Designing a minibinder against an ANTAR domain

A binder for this site had to reconcile two kinds of chemistry. The surface offered leucine, isoleucine and methionine side chains, which suit nonpolar partners, but among them lay acidic and basic residues that are costly to bury without hydrogen bonds or opposite charges. The target was an ANTAR domain-containing protein from an Acidobacteriota bacterium, and the sequence used may represent just one domain.

Target sequence: MEIRVAERTSELEKTIAELRENQRQKRQLESERSALSDRLETRKLVDRAKGILQRELMITEEEAYSTIRRESQDRRKSMKEIAESIVLNDELKYPPPRPRAGESRH

Starting binder, 93 residues: SDEDAREIRRLARELRRLTSKPEKTEEDKARIREVQEELIVALKRLRRKVRSPRTAEEIRKLIRKVEFLKSFGSPSNPVAYKALFTRLSRLLR

The predicted pose of the binder on its target:
Amino acid sequence: MEIRVAERTSELEKTIAELRENQRQKRQLESERSALSDRLETRKLVDRAKGILQRELMITEEEAYSTIRRESQDRRKSMKEIAESIVLNDELKYPPPRPRAGESRH
Amino acid sequence: SDEDAREIRRLARELRRLTSKPEKTEEDKARIREVQEELIVALKRLRRKVRSPRTAEEIRKLIRKVEFLKSFGSPSNPVAYKALFTRLSRLLR
Repeated sequence: MEIRVAERTSELEKTIAELRENQRQKRQLESERSALSDRLETRKLVDRAKGILQRELMITEEEAYSTIRRESQDRRKSMKEIAESIVLNDELKYPPPRPRAGESRH
Repeated sequence: SDEDAREIRRLARELRRLTSKPEKTEEDKARIREVQEELIVALKRLRRKVRSPRTAEEIRKLIRKVEFLKSFGSPSNPVAYKALFTRLSRLLR
């Protein structure tokens, strides 16, 4: 009786430890995925902002990147924040076509 | 037009001077915004007086560039103004 209870308790402790390790690994992977997603989003926004600057200012891609980087430094804002403001301003000036009714349903 | 052209040249020179400063005070940035607004007004005045549709369209494009630079917050990097200054010089020859 007591030996069997000790064996089951040991098995439960082992299972609990394994579950805790799996939860830790899951949280680590979720953190890494979130960081990668943020980096990809930033790259996409900066690429869009560069294109807008090239078109509107008739400057090279390198010059557009330099402008975004300089403004990030001067305004003490991230590259993402500068790029977002450029893209948002462009969308307000040249709004995309309105989606049809129902396209944005919950 | 000679009067409008002289005003545009003066504003363009001031804008080039301000944007080319290695370090800009908040006063410099405020003056850049003012000069850009004055430049838009002067360009619009010139546009109404020109007879050539091609020249009027070029002036419209210049106004759009200045408006874009203002909406972007009048960037500190002088490279952002390079095309504006080149095209203004070409317009006023």

All structures and effects on binding described here were computed rather than measured, and they may be mistaken.

In the starting model, the binder met the target mainly through helix 3, helix 4 and the loop between them. Each step changed only the binder and was compared with the reference, the best design up to that point.

Step 1. The change P78E replaced a proline in binder helix 4 that had no lasting contact with the target. Predicted affinity was essentially unchanged, and the starting design remained the reference. The glutamate found no partner either, and although binder N77 lost its hydrogen bond to target S66, the position seemed tolerant.

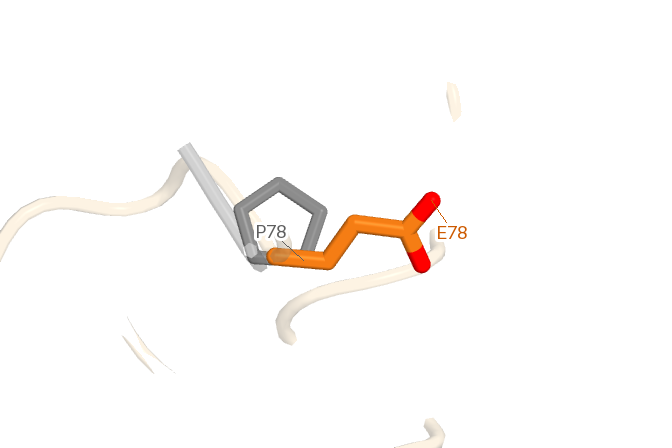
P78E is shown with no target residue near enough to draw; in the close-ups, old side chains are gray, new ones orange and target residues blue. In every panel, a dashed line is a polar contact in that particular model; the text goes by what most predictions agree on, which may be fewer bonds.

Step 2. K29R + A80M + A83E altered a helix 2 lysine that formed a salt bridge with target D74, and two helix 4 alanines that grazed target L57 and, respectively, T67 and M58. The calculation disfavored the combination. M80 lay against target L57 and T67, and E83 against target M58, but R29 lost the salt bridge and sat near target R75. Binder K65 gained a hydrogen bond to the target backbone, while F72 lost target L53 and N77 lost target S66. Trading a charge attraction for a repulsion may have contributed, although no change was tested separately.

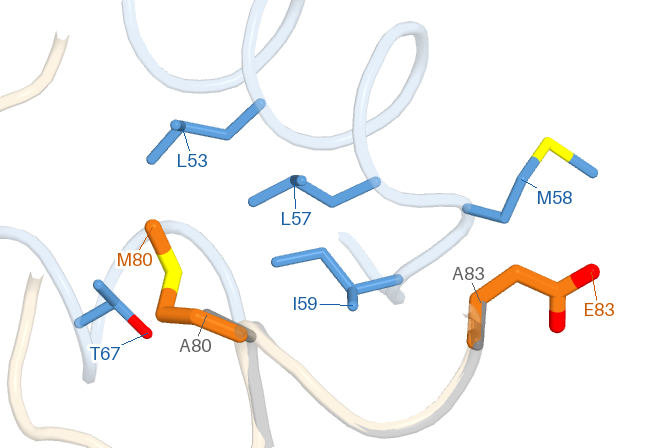
A80M + A83E appear with target L53, L57, M58, I59 and T67, the old binder overlaid on the new pose.

Step 3. S76N lengthened a loop serine that hydrogen-bonded to target D74 and, through a backbone interaction, to target E71. Predicted affinity decreased sharply. The variant could not be placed reliably on the target, so its contacts were unknown. In this design the loop may have depended on the short reach of the serine hydroxyl.

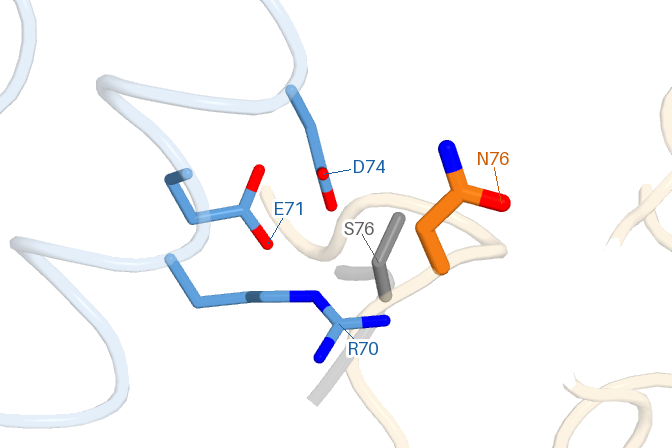
S76N is shown beside target R70, E71 and D74.

Step 4. A83R put a long, positive side chain where binder A83 had lightly touched target L57 and M58. It was strongly disfavored by the calculation, and no dependable pose emerged. Because this change was made alone, it suggested that the spot beside these nonpolar residues could not accommodate arginine's bulk, its charge, or both.

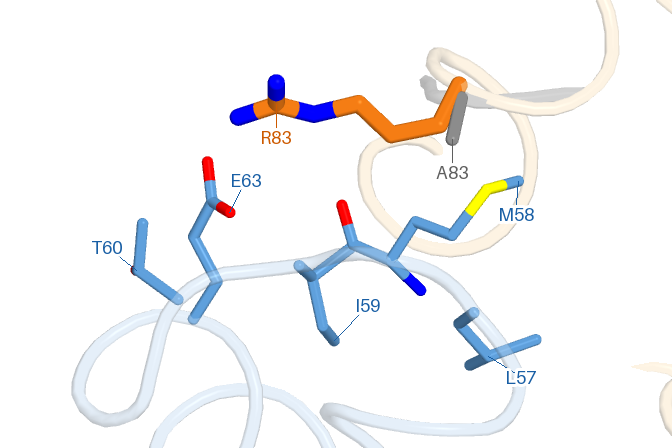
A83R is shown with target L57, M58, I59, T60 and E63.

Step 5. F68V + K82E + A83V involved the helix 3 phenylalanine resting on target I52, L53, E56 and L57, the helix 4 lysine paired with target E63, and the alanine near target L57 and M58. A large decrease in predicted affinity followed, and the binding mode became uncertain. Valine could hardly cover the same surface as phenylalanine, and E82 would put one acid opposite another. Either was a plausible cause, as was the branched side chain at 83.

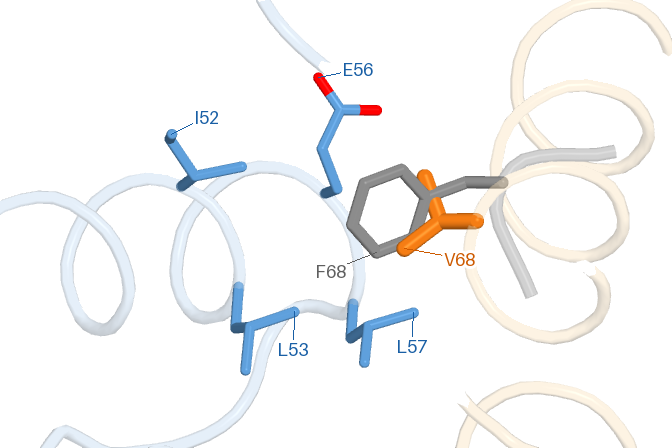
F68V is shown against target I52, L53, E56 and L57.

Step 6. S76D returned to the loop serine bonded to target E71 and D74. The calculation strongly disfavored it and gave no trustworthy pose. A carboxylate might be repelled by those two acids, but neutral asparagine had also fared badly, so loss of the serine's fit was the more general explanation for this background.

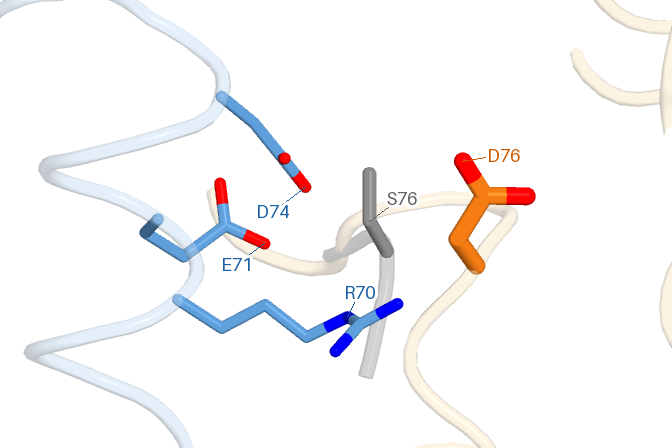
S76D is shown near target R70, E71 and D74.

Step 7. R64V + A83Y + R87I replaced a helix 3 arginine that formed a salt bridge with target E56 and a hydrogen bond with target Y94, along with two helix 4 residues that brushed target M58. Predicted affinity decreased. Y83 settled against target M58, but neither V64 nor I87 held a contact. The added nonpolar contact probably did not repay the loss of R64's polar interactions, though the effects could not be separated.

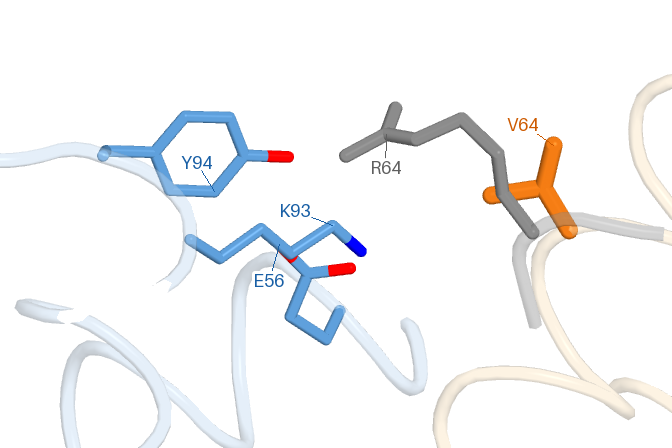
R64V is shown with target E56, K93 and Y94.

Step 8. P75Y exchanged the loop proline lying against target E71 for an aromatic residue. The change was disfavored by the calculation, and the tyrosine's contacts could not be assigned with confidence. Proline restricts the backbone, so it may have helped to hold the loop in a shape that suited the target.

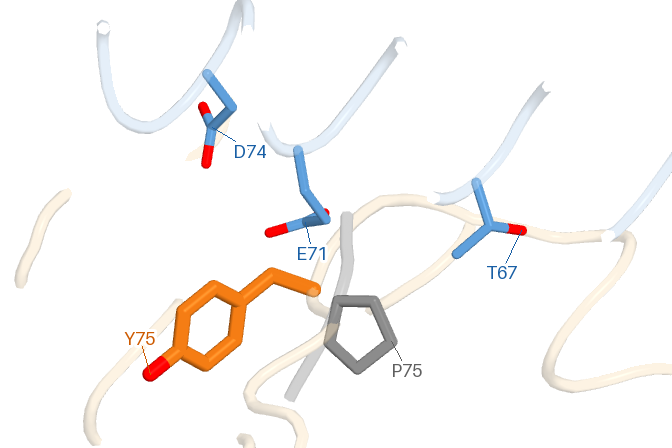
P75Y is shown with target T67, E71 and D74, the variant overlaid on the earlier design's pose.

Step 9. L46F enlarged a helix 2 residue that had no persistent contact with the target. Predicted affinity increased, and this variant became the reference. F46 did not engage the target either, so the contacts offered no explanation. An effect on packing within the binder was possible.

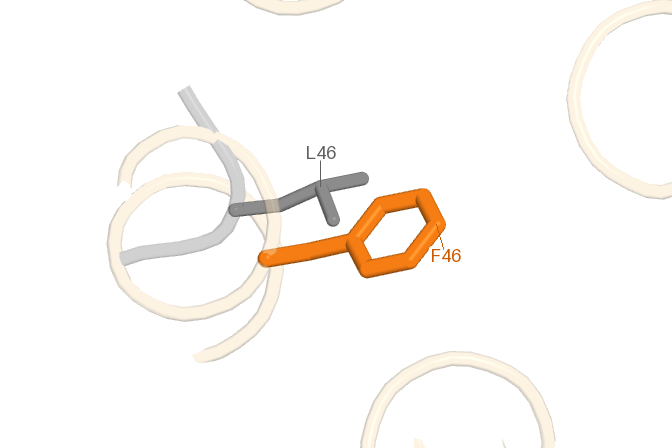
L46F is shown with no target residue close enough to be drawn.

Step 10. V79L + A83F enlarged two helix 4 residues, the valine against target E63 and the alanine near target L57 and M58. Relative to the new reference, predicted affinity decreased. L79 still met target E63, and F83 leaned on target M58. As with glutamate and tyrosine at 83, closer contact with that methionine came without an overall benefit. Bulk may have hindered the approach of helix 4, although V79L could have shared the responsibility.

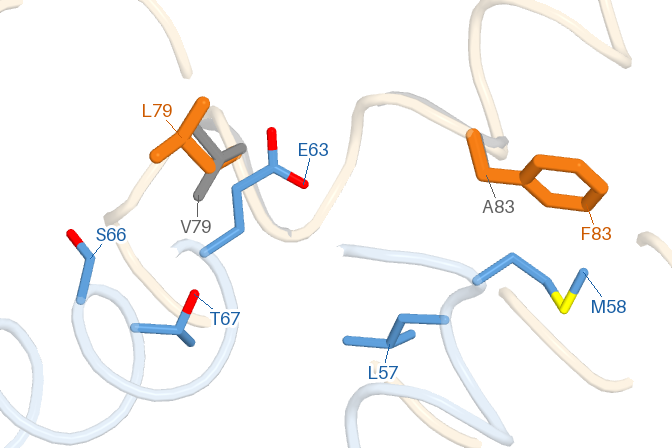
V79L + A83F are shown with target L57, M58, E63, S66 and T67.

Step 11. F72M + T86R changed a helix 3 phenylalanine that contacted target L53, T67, E71 and I86, and a helix 4 threonine with no regular partner. The calculation favored the pair, and both were carried forward. M72 kept the contact with target L53 and the backbone hydrogen bond to target R75, while binder R86 only grazed target M58. Binder K65 and A83 now rested on target M58, and binder P75 on target T67. A flexible methionine may have let the surfaces settle together differently, but the gain could not be assigned to either change.

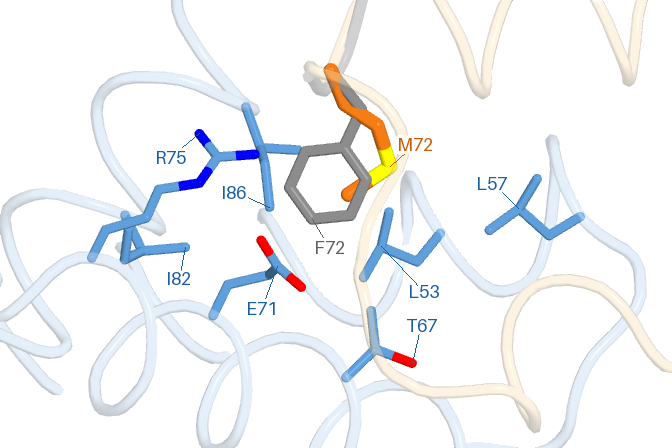
F72M is shown among target L53, L57, T67, E71, R75, I82 and I86.

Step 12. K65S shortened the helix 3 lysine that lay against target M58. Predicted affinity stayed about level, and the reference was retained. S65 hydrogen-bonded to the backbone of target E56. Binder G73, A80 and R87 gained contacts with target R75, T67 and M58, respectively, while binder P22 lost a backbone hydrogen bond to target R70. The gains and losses apparently balanced.

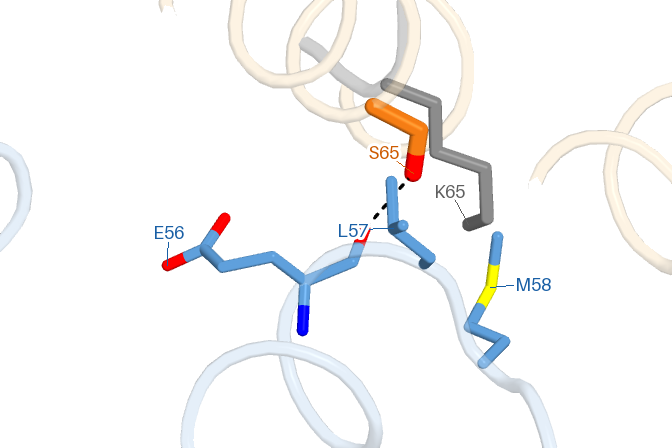
K65S is shown beside target E56, L57 and M58.

Step 13. F68N + S76R replaced the ring covering target I52, L53, E56 and L57, and the serine that touched target R70 and bonded to target E71 and D74. Predicted affinity decreased steeply, leaving no credible pose. Both variants lacking F68 had now fared very poorly, consistent with a need for a large nonpolar group there. Neither isolated it, however, and position 76 had already proved sensitive.

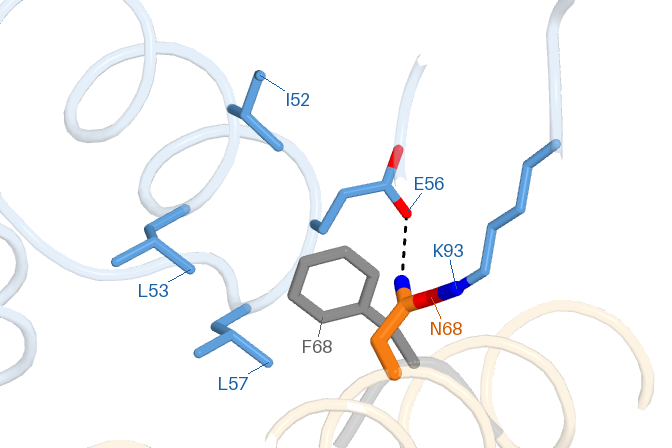
F68N is shown with target I52, L53, E56, L57 and K93.

Step 14. K65S + P78E + A83G changed two binder residues resting on target M58, K65 and A83, and the proline that now brushed target R70. This combination was favored by the calculation and became the reference. S65 again bonded to the backbone of target E56, E78 had no stable partner, and G83 lightly touched target L57, M58 and I59. Binder R64 gained packing with target Y94, and V79 with target S66 and T67, while F68 lost target L53. Binder P22 lost its bond to target R70, but binder K24 also moved clear of that like charge. K65S and P78E had each been neutral earlier, hinting that glycine let helix 4 sit closer, although A83G was never tested alone.

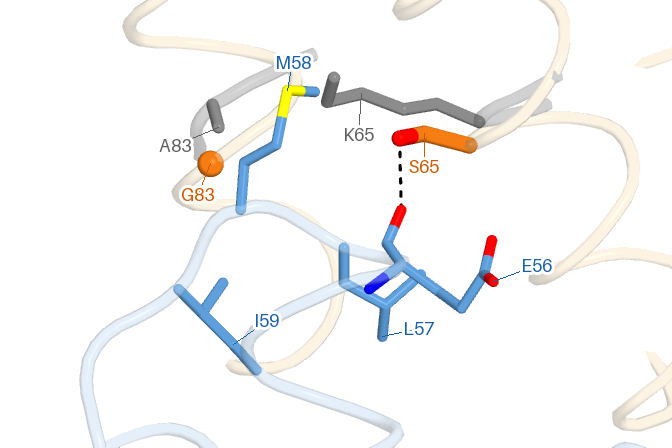
K65S + A83G are shown with target E56, L57, M58 and I59.

Step 15. S65G + G73K + G83S altered the serine bonded to the backbone of target E56, a loop glycine with a backbone hydrogen bond to target R75, and the glycine beside target L57, M58 and I59. The result was a large decrease in predicted affinity. S83 bonded to the backbone of target M58, but G65 and K73 lost their predecessors' hydrogen bonds. Despite some new contacts elsewhere, binder M72 lost target L53 and I86, and binder R64 no longer lay against target Y94. The interface seemed to have shifted, perhaps because the loop needed glycine's conformational freedom or because position 83 lacked room.

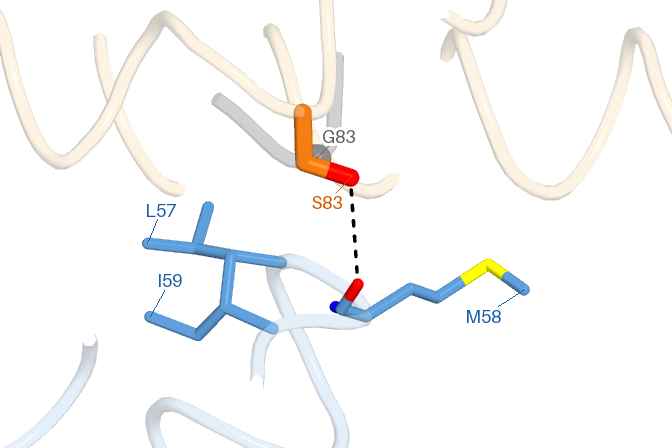
G83S is shown next to target L57, M58 and I59.

Step 16. R33A + S76N combined a helix 2 position without target contacts and the loop serine, which by now only skimmed target E71 and D74. The calculation showed no clear preference, so neither change was kept. A33 stayed out of contact and N76 brushed target E71. Binder M72 lost target I86, and binder V79 and A80 lost target T67. The contrast with step 3 suggested that the serine mattered less once its hydrogen bonds were no longer part of the interface.

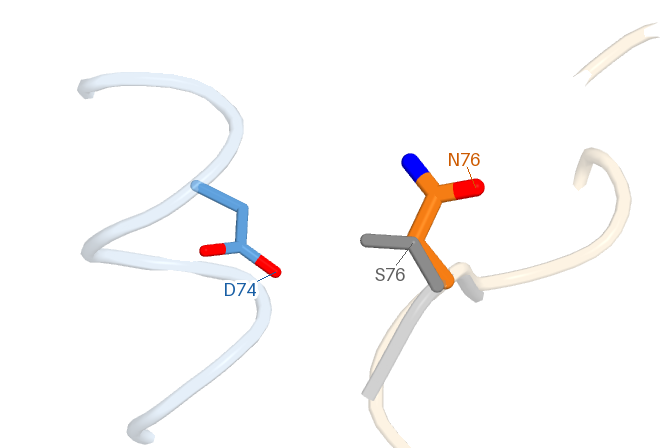
S76N is shown near target D74.

Step 17. S74M + R87N changed a loop serine that grazed target R75 and a helix 4 arginine lying on target M58. Predicted affinity hardly moved, and the reference stood. M74 reached target I86, and N87 preserved the contact with target M58. Target L53 passed from binder M72 to F68, and M72 met target N89. Binder P75 lost target E71, V79 lost target T67, and K24 again approached the like charge of target R70. Contacts seemed to have been redistributed without net benefit.

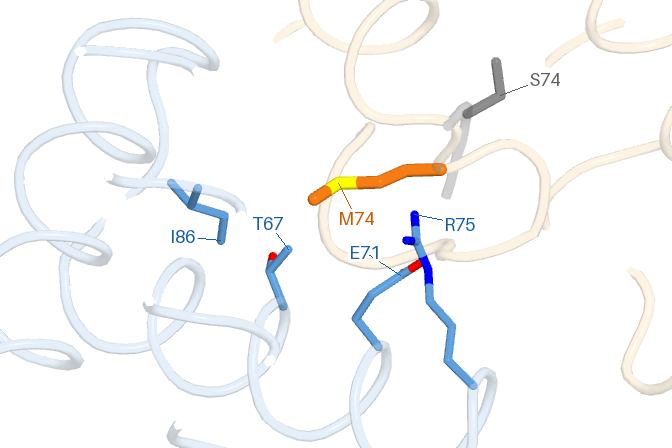
S74M is shown with target T67, E71, R75 and I86.

Step 18. E37R + S76N reversed a helix 2 charge that had no target partner and again replaced the serine lightly touching target E71 and D74. The pair was neither favored nor disfavored by the calculation, and was not adopted. R37 made no lasting contact, and N76 just touched target E71. This agreed with step 16: tolerance of a change appeared to depend on the design that received it.

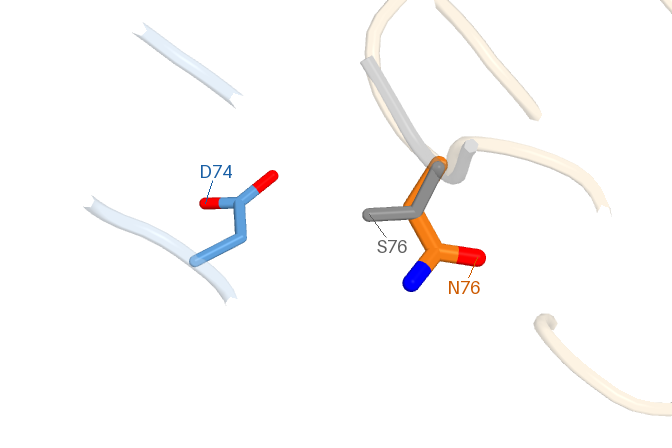
S76N is shown with target D74.

The best design overall was that of step 14, which carried L46F + K65S + F72M + P78E + A83G + T86R. Its predicted affinity was far higher than that of the starting binder, and its interface was modelled with confidence.

Final binder: SDEDAREIRRLARELRRLTSKPEKTEEDKARIREVQEELIVALKRFRRKVRSPRTAEEIRKLIRSVEFLKSMGSPSNEVAYKGLFRRLSRLLR

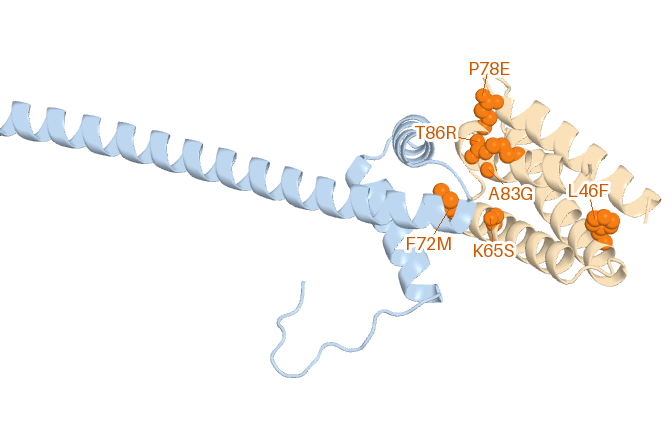
The whole final complex is shown with the target in pale blue, the binder in pale orange and the side chains that differ from the start as orange spheres.

For this target, the predictions favored a nonpolar center on binder helix 3, with an aromatic F68 over target I52, E56 and L57, L69 against target L57, and a flexible M72 against target L53 and I86. Polar side chains bordered it. Binder R64 paired with target E56 and Y94 despite the nearby positive charge of target R55, while the short hydroxyl groups of binder S65 and S71 bonded to the backbone of target E56 and to target N89, respectively. In the loop, the calculations supported keeping binder G73 at target R75 and binder P75 against target E71.

On helix 4, the favored design had compact residues at 79 and 80 facing target T67, glycine at 83, and basic residues at 82 and 86 near target E63. Binder R86 formed a salt bridge with that glutamate and a hydrogen bond to the backbone of target M58. The predictions argued against a large side chain at 83, replacement of P75 with tyrosine, and changes to S76 while it still held hydrogen bonds to the target. With less certainty, because these changes came in groups, they also argued against shrinking F68, removing R64 or placing an acid opposite target E63.